Designing a minibinder for a SepA family effector

The target is a type IV secretion system effector of the SepA family from Brevundimonas sp., possibly a single domain of it. The binding site combines strands, their neighbouring loops and some helix surface.

Target sequence: MPHTFELSDENFAGLQKHAIPLKDDLNSVIAKLLASKESVLEADEEATEEERRRPIEASKKFDAATPPDLTHTKLIAVIFDGKVIEKPTWNKLKDAAIRAAYAATPDQKQLGQMILCPFTKGQKTDEGYRFFEDINLSVQGQDALSSYKVAYHIALALGLSMRVQFIWRQKEAAQFPGVTGLMHKPA

Starting binder, 69 residues: QNFNESENLEEMAERAIESGSIAYLIQMIQLFMAYLQPDDDDDDDDDDDEEVIQMLIYLIQFLIELLNQ

A model of the two together, with the target as the first chain:
């Protein structure tokens, strides 16, 4: 069975007529629709418990210490040390953890024990490094699994919480195509 | 309870449509929008995005039809 929905040409043209550009304007269209149907939303409170819990409970749960193969994944929602990361990526999660490590100890030797990816003091921008001017560190970008492991190690060392919700892309090589996953490390 | 089986995007979308729940449909639309959000850390790999966009448009159209009832 193909894993695609088909959208009729008629319905697709209808969305295009209402100037729904991909990604950037969908929230405004949804907000407009919700404003016009506010009373319908109030009646939806009778939805079954299963329906209200569906996106969270549909997530496949993993032990935060033993992550799955994160190849071909995207982050949906991340809370690191109680703080929401907006528009998260795996490297943004890693960056937030590294900033927490630096805040806990700017000492180079102690940072070397907590940051388990290549980094150096000062500016370096080749070989996939990104320079964090405010803390004078350059850190090498990592794939999804390495980025997660760096963040997990720092969170473990500092006793910080981390909640990560992600989804596998719909690719044949993904471990669970189209499935959402959840990993939660309590403080 | 025996709800151990994980659902993929297509199955979740189908269940949201079958439910007729506006709240569930909105949650799925938000999930699909997060899936489609550009990843500025990574060259993308968005050749699967066309199928997901088609599903998102279908979910939005279904929500519009439901709200017009």

The binder has three helices, with an acidic loop between the second and third. All structures and outcomes here are computer predictions, not measurements. Each mutant is compared with the parent, the best design up to that point, and every edit is in the binder.

Problem: Glu7 grazes target Ala58, Gly178 and Val179. Tyr35, in helix 2, packs against target Ile167 and Arg169 and hydrogen-bonds with Lys74 and Gln170. What do E7Q and Y35G do?

Solution: The pair is predicted to be severely damaging, and no reliable binding pose emerges. Y35G is the likelier cause, since glycine removes the packing ring and destabilizes helices.

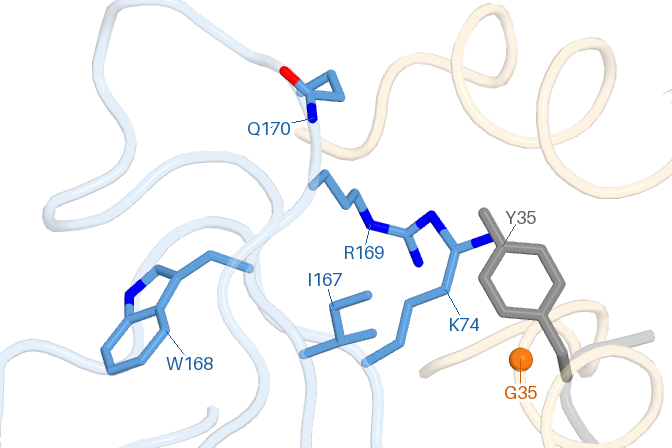
Y35G beside target Lys74, Ile167, Arg169 and Gln170, with the old side chain gray, the new one orange and target residues blue. Only one of the repeated predictions is pictured each time, with dashes for its possible hydrogen bonds; the discussion ignores those that don't recur across predictions.

Problem: Leu9, in helix 1, packs on target Ile167 and shares a backbone hydrogen bond with Gly178. Loop residues Asp42 and Asp43 have no lasting contacts. How does a mutant with L9I, D42S and D43P fare?

Solution: The modelled interface improves, and this mutant becomes the parent. Ile9 keeps the old contacts and also packs on target Gln170 and Gly178. Ser42 and Pro43 stay free, but the pose shifts and binder Asp45 gains a hydrogen bond to target His72. Either snugger packing or a reshaped loop could be responsible.

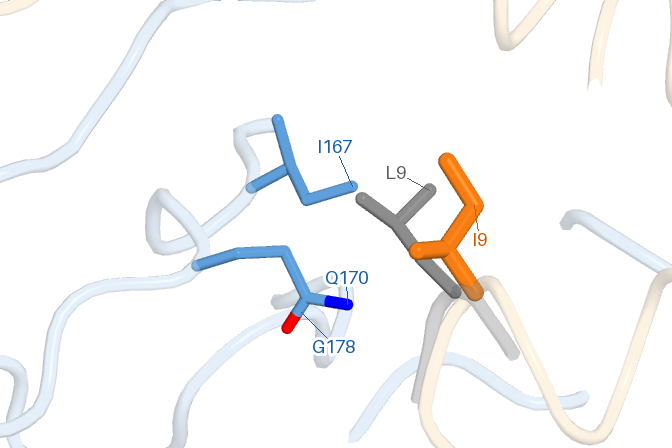
L9I with target Ile167, Gln170 and Gly178.

Problem: Ile9 rests on target Ile167, Gln170 and Gly178. In helix 2, Leu31 packs on target Ile76 and Thr180, while Leu36 brushes Lys74. What follows from I9E, L31A and L36I?

Solution: The mutant is expected to be a far weaker binder and has no dependable pose. Glutamate puts charge against a nonpolar contact, and alanine probably leaves a gap, so either could hurt.

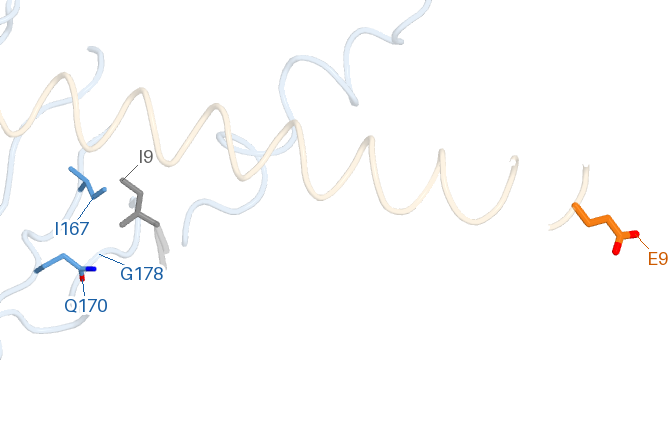
I9E overlaid on the parent's pose, with target Ile167, Gln170 and Gly178.

Problem: Loop residue Asp45 forms a salt bridge with target Lys171 and hydrogen bonds with His72 and Arg169. Glu7 touches the target only lightly, and Glu50 has no regular partner. What happens with E7K, D45R and E50K?

Solution: Predicted affinity is lower. The pose moves, none of the new side chains holds a contact, and Ile9 loses its backbone bond to target Gly178. Arg45 is plausibly repelled by the basic patch that suited aspartate.

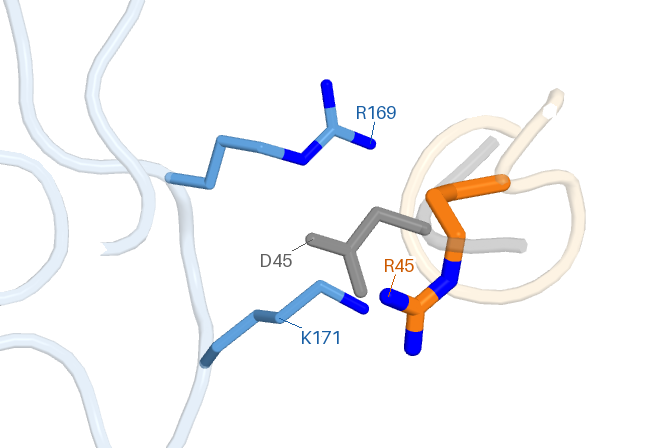
D45R near target Arg169 and Lys171, with the parent overlaid on the new pose.

Problem: Ile9 packs on target Ile167, Gln170 and Gly178, Leu36 skims Lys74, and Ile53 in helix 3 skims Leu15. How do I9V, L36E and I53V compare with the parent?

Solution: The mutant scores far below it, with no convincing pose. Valine may underfill position 9, though changing the other two hydrophobic residues could also disturb the binder's fold.

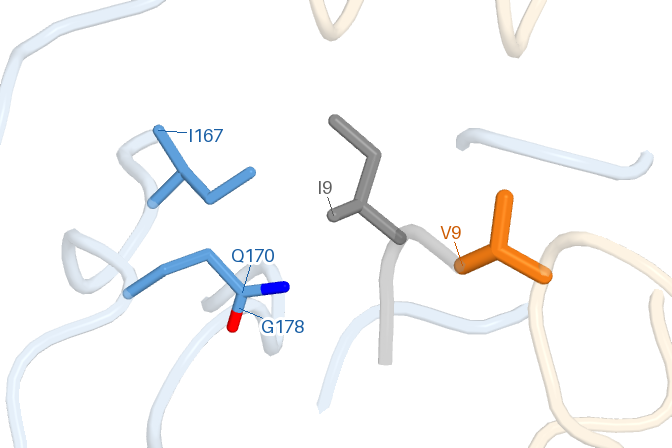
I9V overlaid on the parent's pose, with target Ile167, Gln170 and Gly178.

Problem: Gln27, in helix 2, hydrogen-bonds to the backbone of target Arg52 and packs on Arg52 and Pro55. Glu50 has no steady contact. What is the effect of Q27S and E50Q?

Solution: The edits are predicted to be tolerated, with about the same result, so the parent stays. Ser27 keeps the hydrogen bond and the Pro55 contact, which may be enough, and Gln50 just reaches target Gln16.

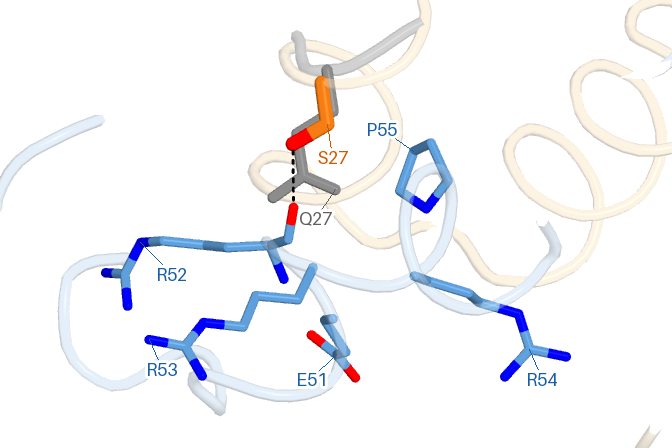
Q27S beside the target stretch from Glu51 to Pro55.

Problem: Ser6, in the N-terminal loop, lightly touches target Lys60 and Val179, and Ile53 grazes Leu15. What do S6G and I53M bring?

Solution: The combination is predicted to be advantageous and is carried forward. Gly6 now also brushes target Ala58, Met53 has no lasting contact, and binder Asp48 gains packing on target Arg169. Glycine's flexibility may help the loop settle, but the contacts give no clear explanation.

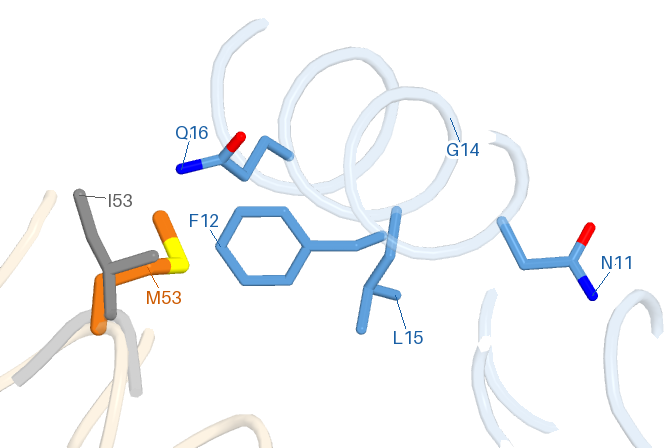
I53M near target Phe12, Leu15 and Gln16.

Problem: Tyr35 lies against target Ile167 and Arg169, bonding with Lys74 and Gln170. Ile57, in helix 3, just touches target Leu7. What comes of Y35R and I57L?

Solution: The modelled interface deteriorates sharply, leaving no trustworthy pose. Arginine would bring positive charge beside target Lys74 and Arg169. Like glycine earlier, it lacks the aromatic ring, which suggests the ring matters, though neither edit is tested alone.

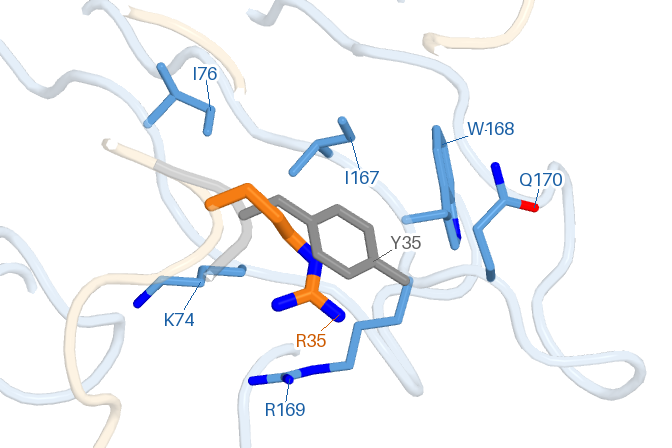
Y35R among target Lys74, Ile76, Ile167, Arg169 and Gln170.

Problem: Asn4 grazes target Lys60, and Gln30 in helix 2 has no regular contact. How does the design respond to N4K and Q30E?

Solution: This mutant scores above the parent and replaces it. Lys4 only brushes target Ala58, Glu30 finds no steady partner, and binder Glu10 loses a hydrogen bond to target Gln170. These contacts do not account for the gain.

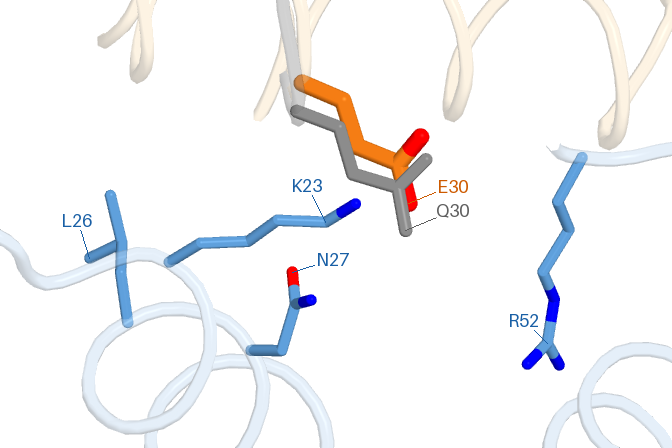
Q30E near target Lys23, Leu26, Asn27 and Arg52.

Problem: Glu5 packs on target Lys60, Ile9 on Ile167, Gln170 and Gly178, and Leu31 on Ile56, Ile76 and Thr180. What do E5K, I9V and L31M do?

Solution: Predicted affinity is much lower. In a shifted pose, Lys5 loses its contact, Val9 packs only on target Ile167 while keeping its backbone bond, and Met31 packs only on Ile76. Thinner packing and like charges at Lys5 and target Lys60 may all contribute.

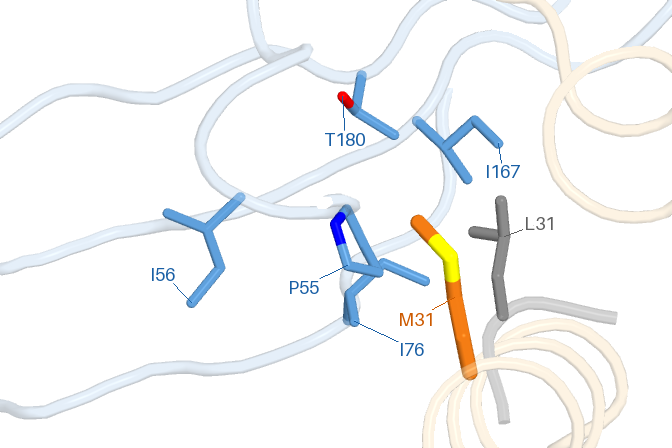
L31M with target Ile56, Ile76 and Thr180.

Problem: Lys4 skims target Ala58, Glu5 leans on Lys60, and Ile9 both packs on and bonds to Gly178. What results from K4N, E5Y and I9F?

Solution: A much weaker binder is expected. The pose changes, with Asn4 grazing target Phe176 and Tyr5 grazing Pro177 and Val179. Phe9 packs on target Ile167 and Gln170 but loses Gly178, perhaps because its ring holds the backbones apart.

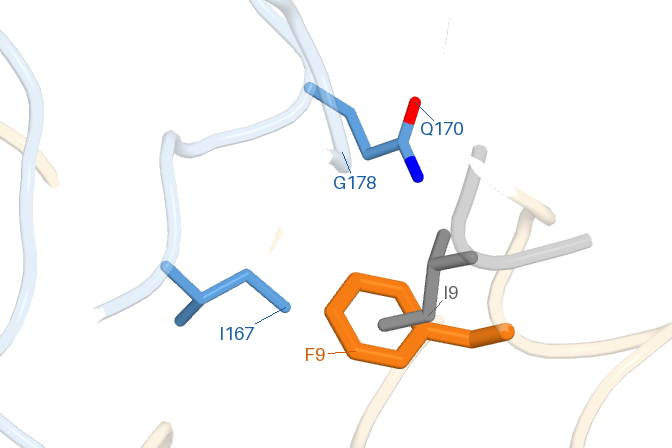
I9F with target Ile167, Gln170 and Gly178.

Problem: Gly6 now shares a backbone hydrogen bond with target Ala58, Leu36 brushes Lys74, and loop residue Pro38 packs on Ile20. How do G6P, L36F and P38N fare?

Solution: They are predicted to be highly damaging. Pro6 packs on target Lys60 and Val179 but loses the Ala58 bond, possibly because proline has no backbone NH. Phe36 has no steady contact. Asn38 bonds to the backbone of target Leu75 and packs on Lys87, but the shifted pose costs binder Gln37 and Asp45 their bonds to target Lys74 and His72.

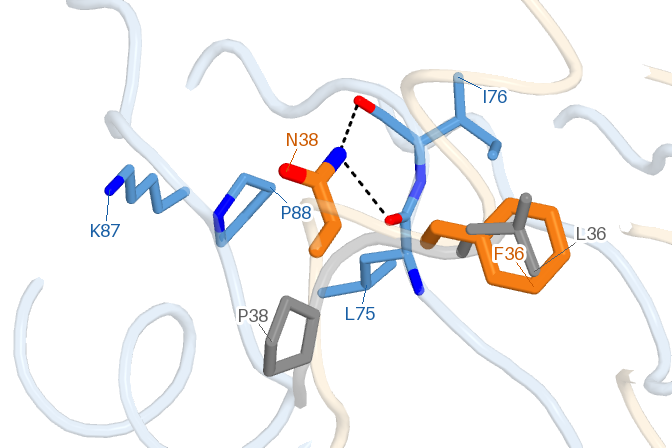
P38N and L36F near target Leu75, Ile76, Lys87 and Pro88, with the parent overlaid on the new pose.

Problem: Loop residue Gln37 bonds through its backbone to target Lys74 and packs on Lys87. Tyr24 and Glu50 currently lack steady contacts. What happens with Y24D, Q37E and E50Q?

Solution: The mutant is expected to be a stronger binder and becomes the parent. Glu37 keeps the same contacts, while Asp24 and Gln50 stay free. As the pose shifts, binder Gln1 gains packing on target Glu57, and Ile9 and Tyr35 each lose a contact. Negative charge near the target's lysines may help, although Glu37 forms no salt bridge.

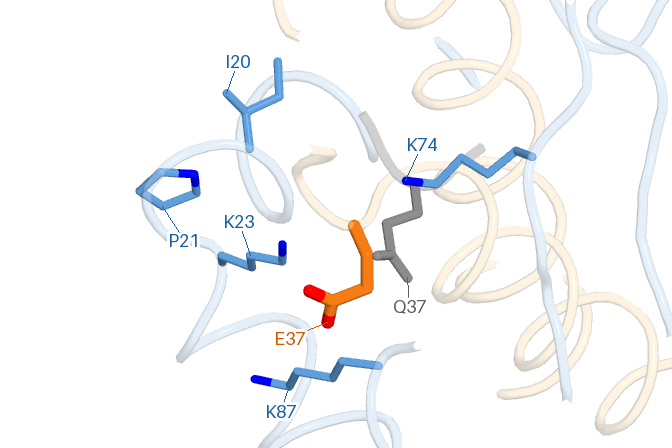
Q37E near target Lys23, Lys74 and Lys87.

Problem: Ile26, in helix 2, packs on target Leu34, and Pro38 grazes Lys74. Asp48, in helix 3, forms a salt bridge with target Arg169 and bonds to the backbone of Gln170. What do I26P, P38F and D48N yield?

Solution: The mutant falls far below the parent in the predictions, and its pose is unresolved. Proline probably disrupts helix 2, and asparagine cannot form the salt bridge.

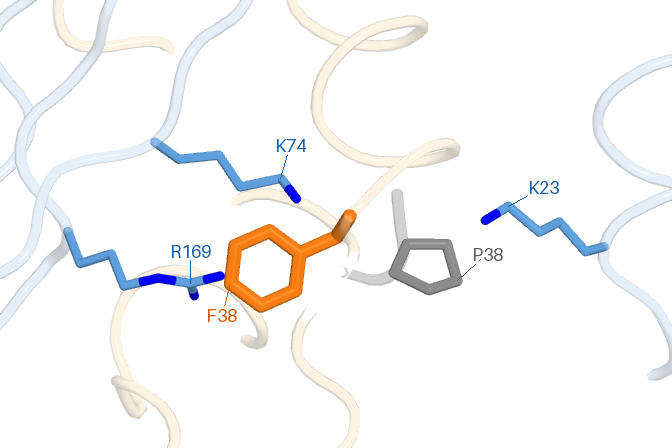
P38F overlaid on the parent's pose, with target Lys23, Lys74 and Arg169.

Problem: Gln1 packs on target Glu57 and bonds to its backbone. Glu37 bonds to target Lys74 and packs on Lys87. What is the effect of Q1S and E37N?

Solution: Predicted affinity is higher, and both edits are kept. Ser1 hydrogen-bonds to target Glu57, and Asn37 bonds to the backbone of Lys87 and Pro88, which its short amide may suit. In the adjusted pose, binder Tyr35 regains its bond to target Lys74, and binder Asp39 forms a salt bridge with target Lys92.

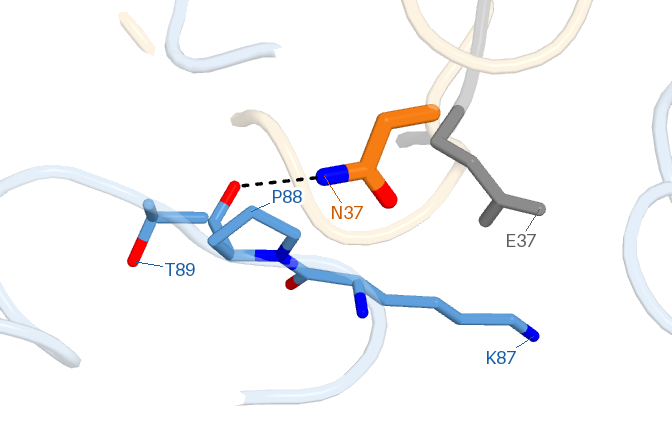
E37N beside target Lys87, Pro88 and Thr89, with the parent overlaid on the new pose.

This last mutant is the best overall, scoring far above the start with a confidently modelled interface. It carries Q1S, N4K, S6G, L9I, Y24D, Q30E, Q37N, D42S, D43P, E50Q and I53M.

Final sequence: SNFKEGENIEEMAERAIESGSIADLIQMIELFMAYLNPDDDSPDDDDDDQEVMQMLIYLIQFLIELLNQ

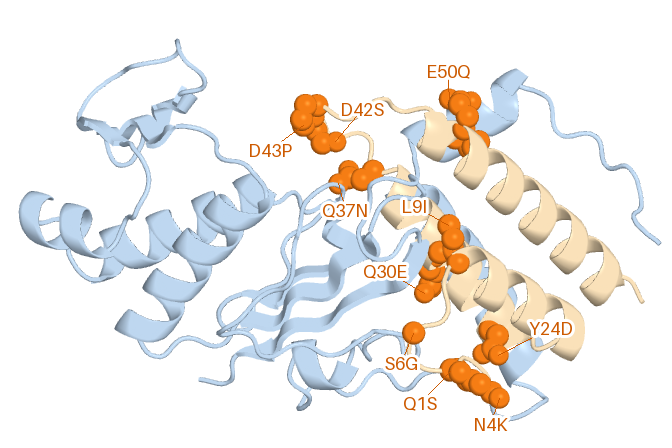
The final complex, with the target pale blue, the binder pale orange and side chains that differ from the start as orange spheres.

Because the edits come in groups, lessons about single positions are inferences. The predictions favor a binder with isoleucine at position 9 against target Gly178, leucine at 31 on target Ile56, Ile76 and Thr180, and tyrosine at 35 across target Lys74, Ile167 and Arg169. They also favor backbone bonding from Gly6 to target Ala58, a short amide at 37, and aspartates at 39, 40, 44, 45, 48 and 49 to complement the target's basic surface of Lys74, Lys92, Arg169 and Lys171. They weigh against positive charge at 35 or 45, smaller, bulkier or charged residues at 9, replacing Leu31, and proline at 6 or within helix 2.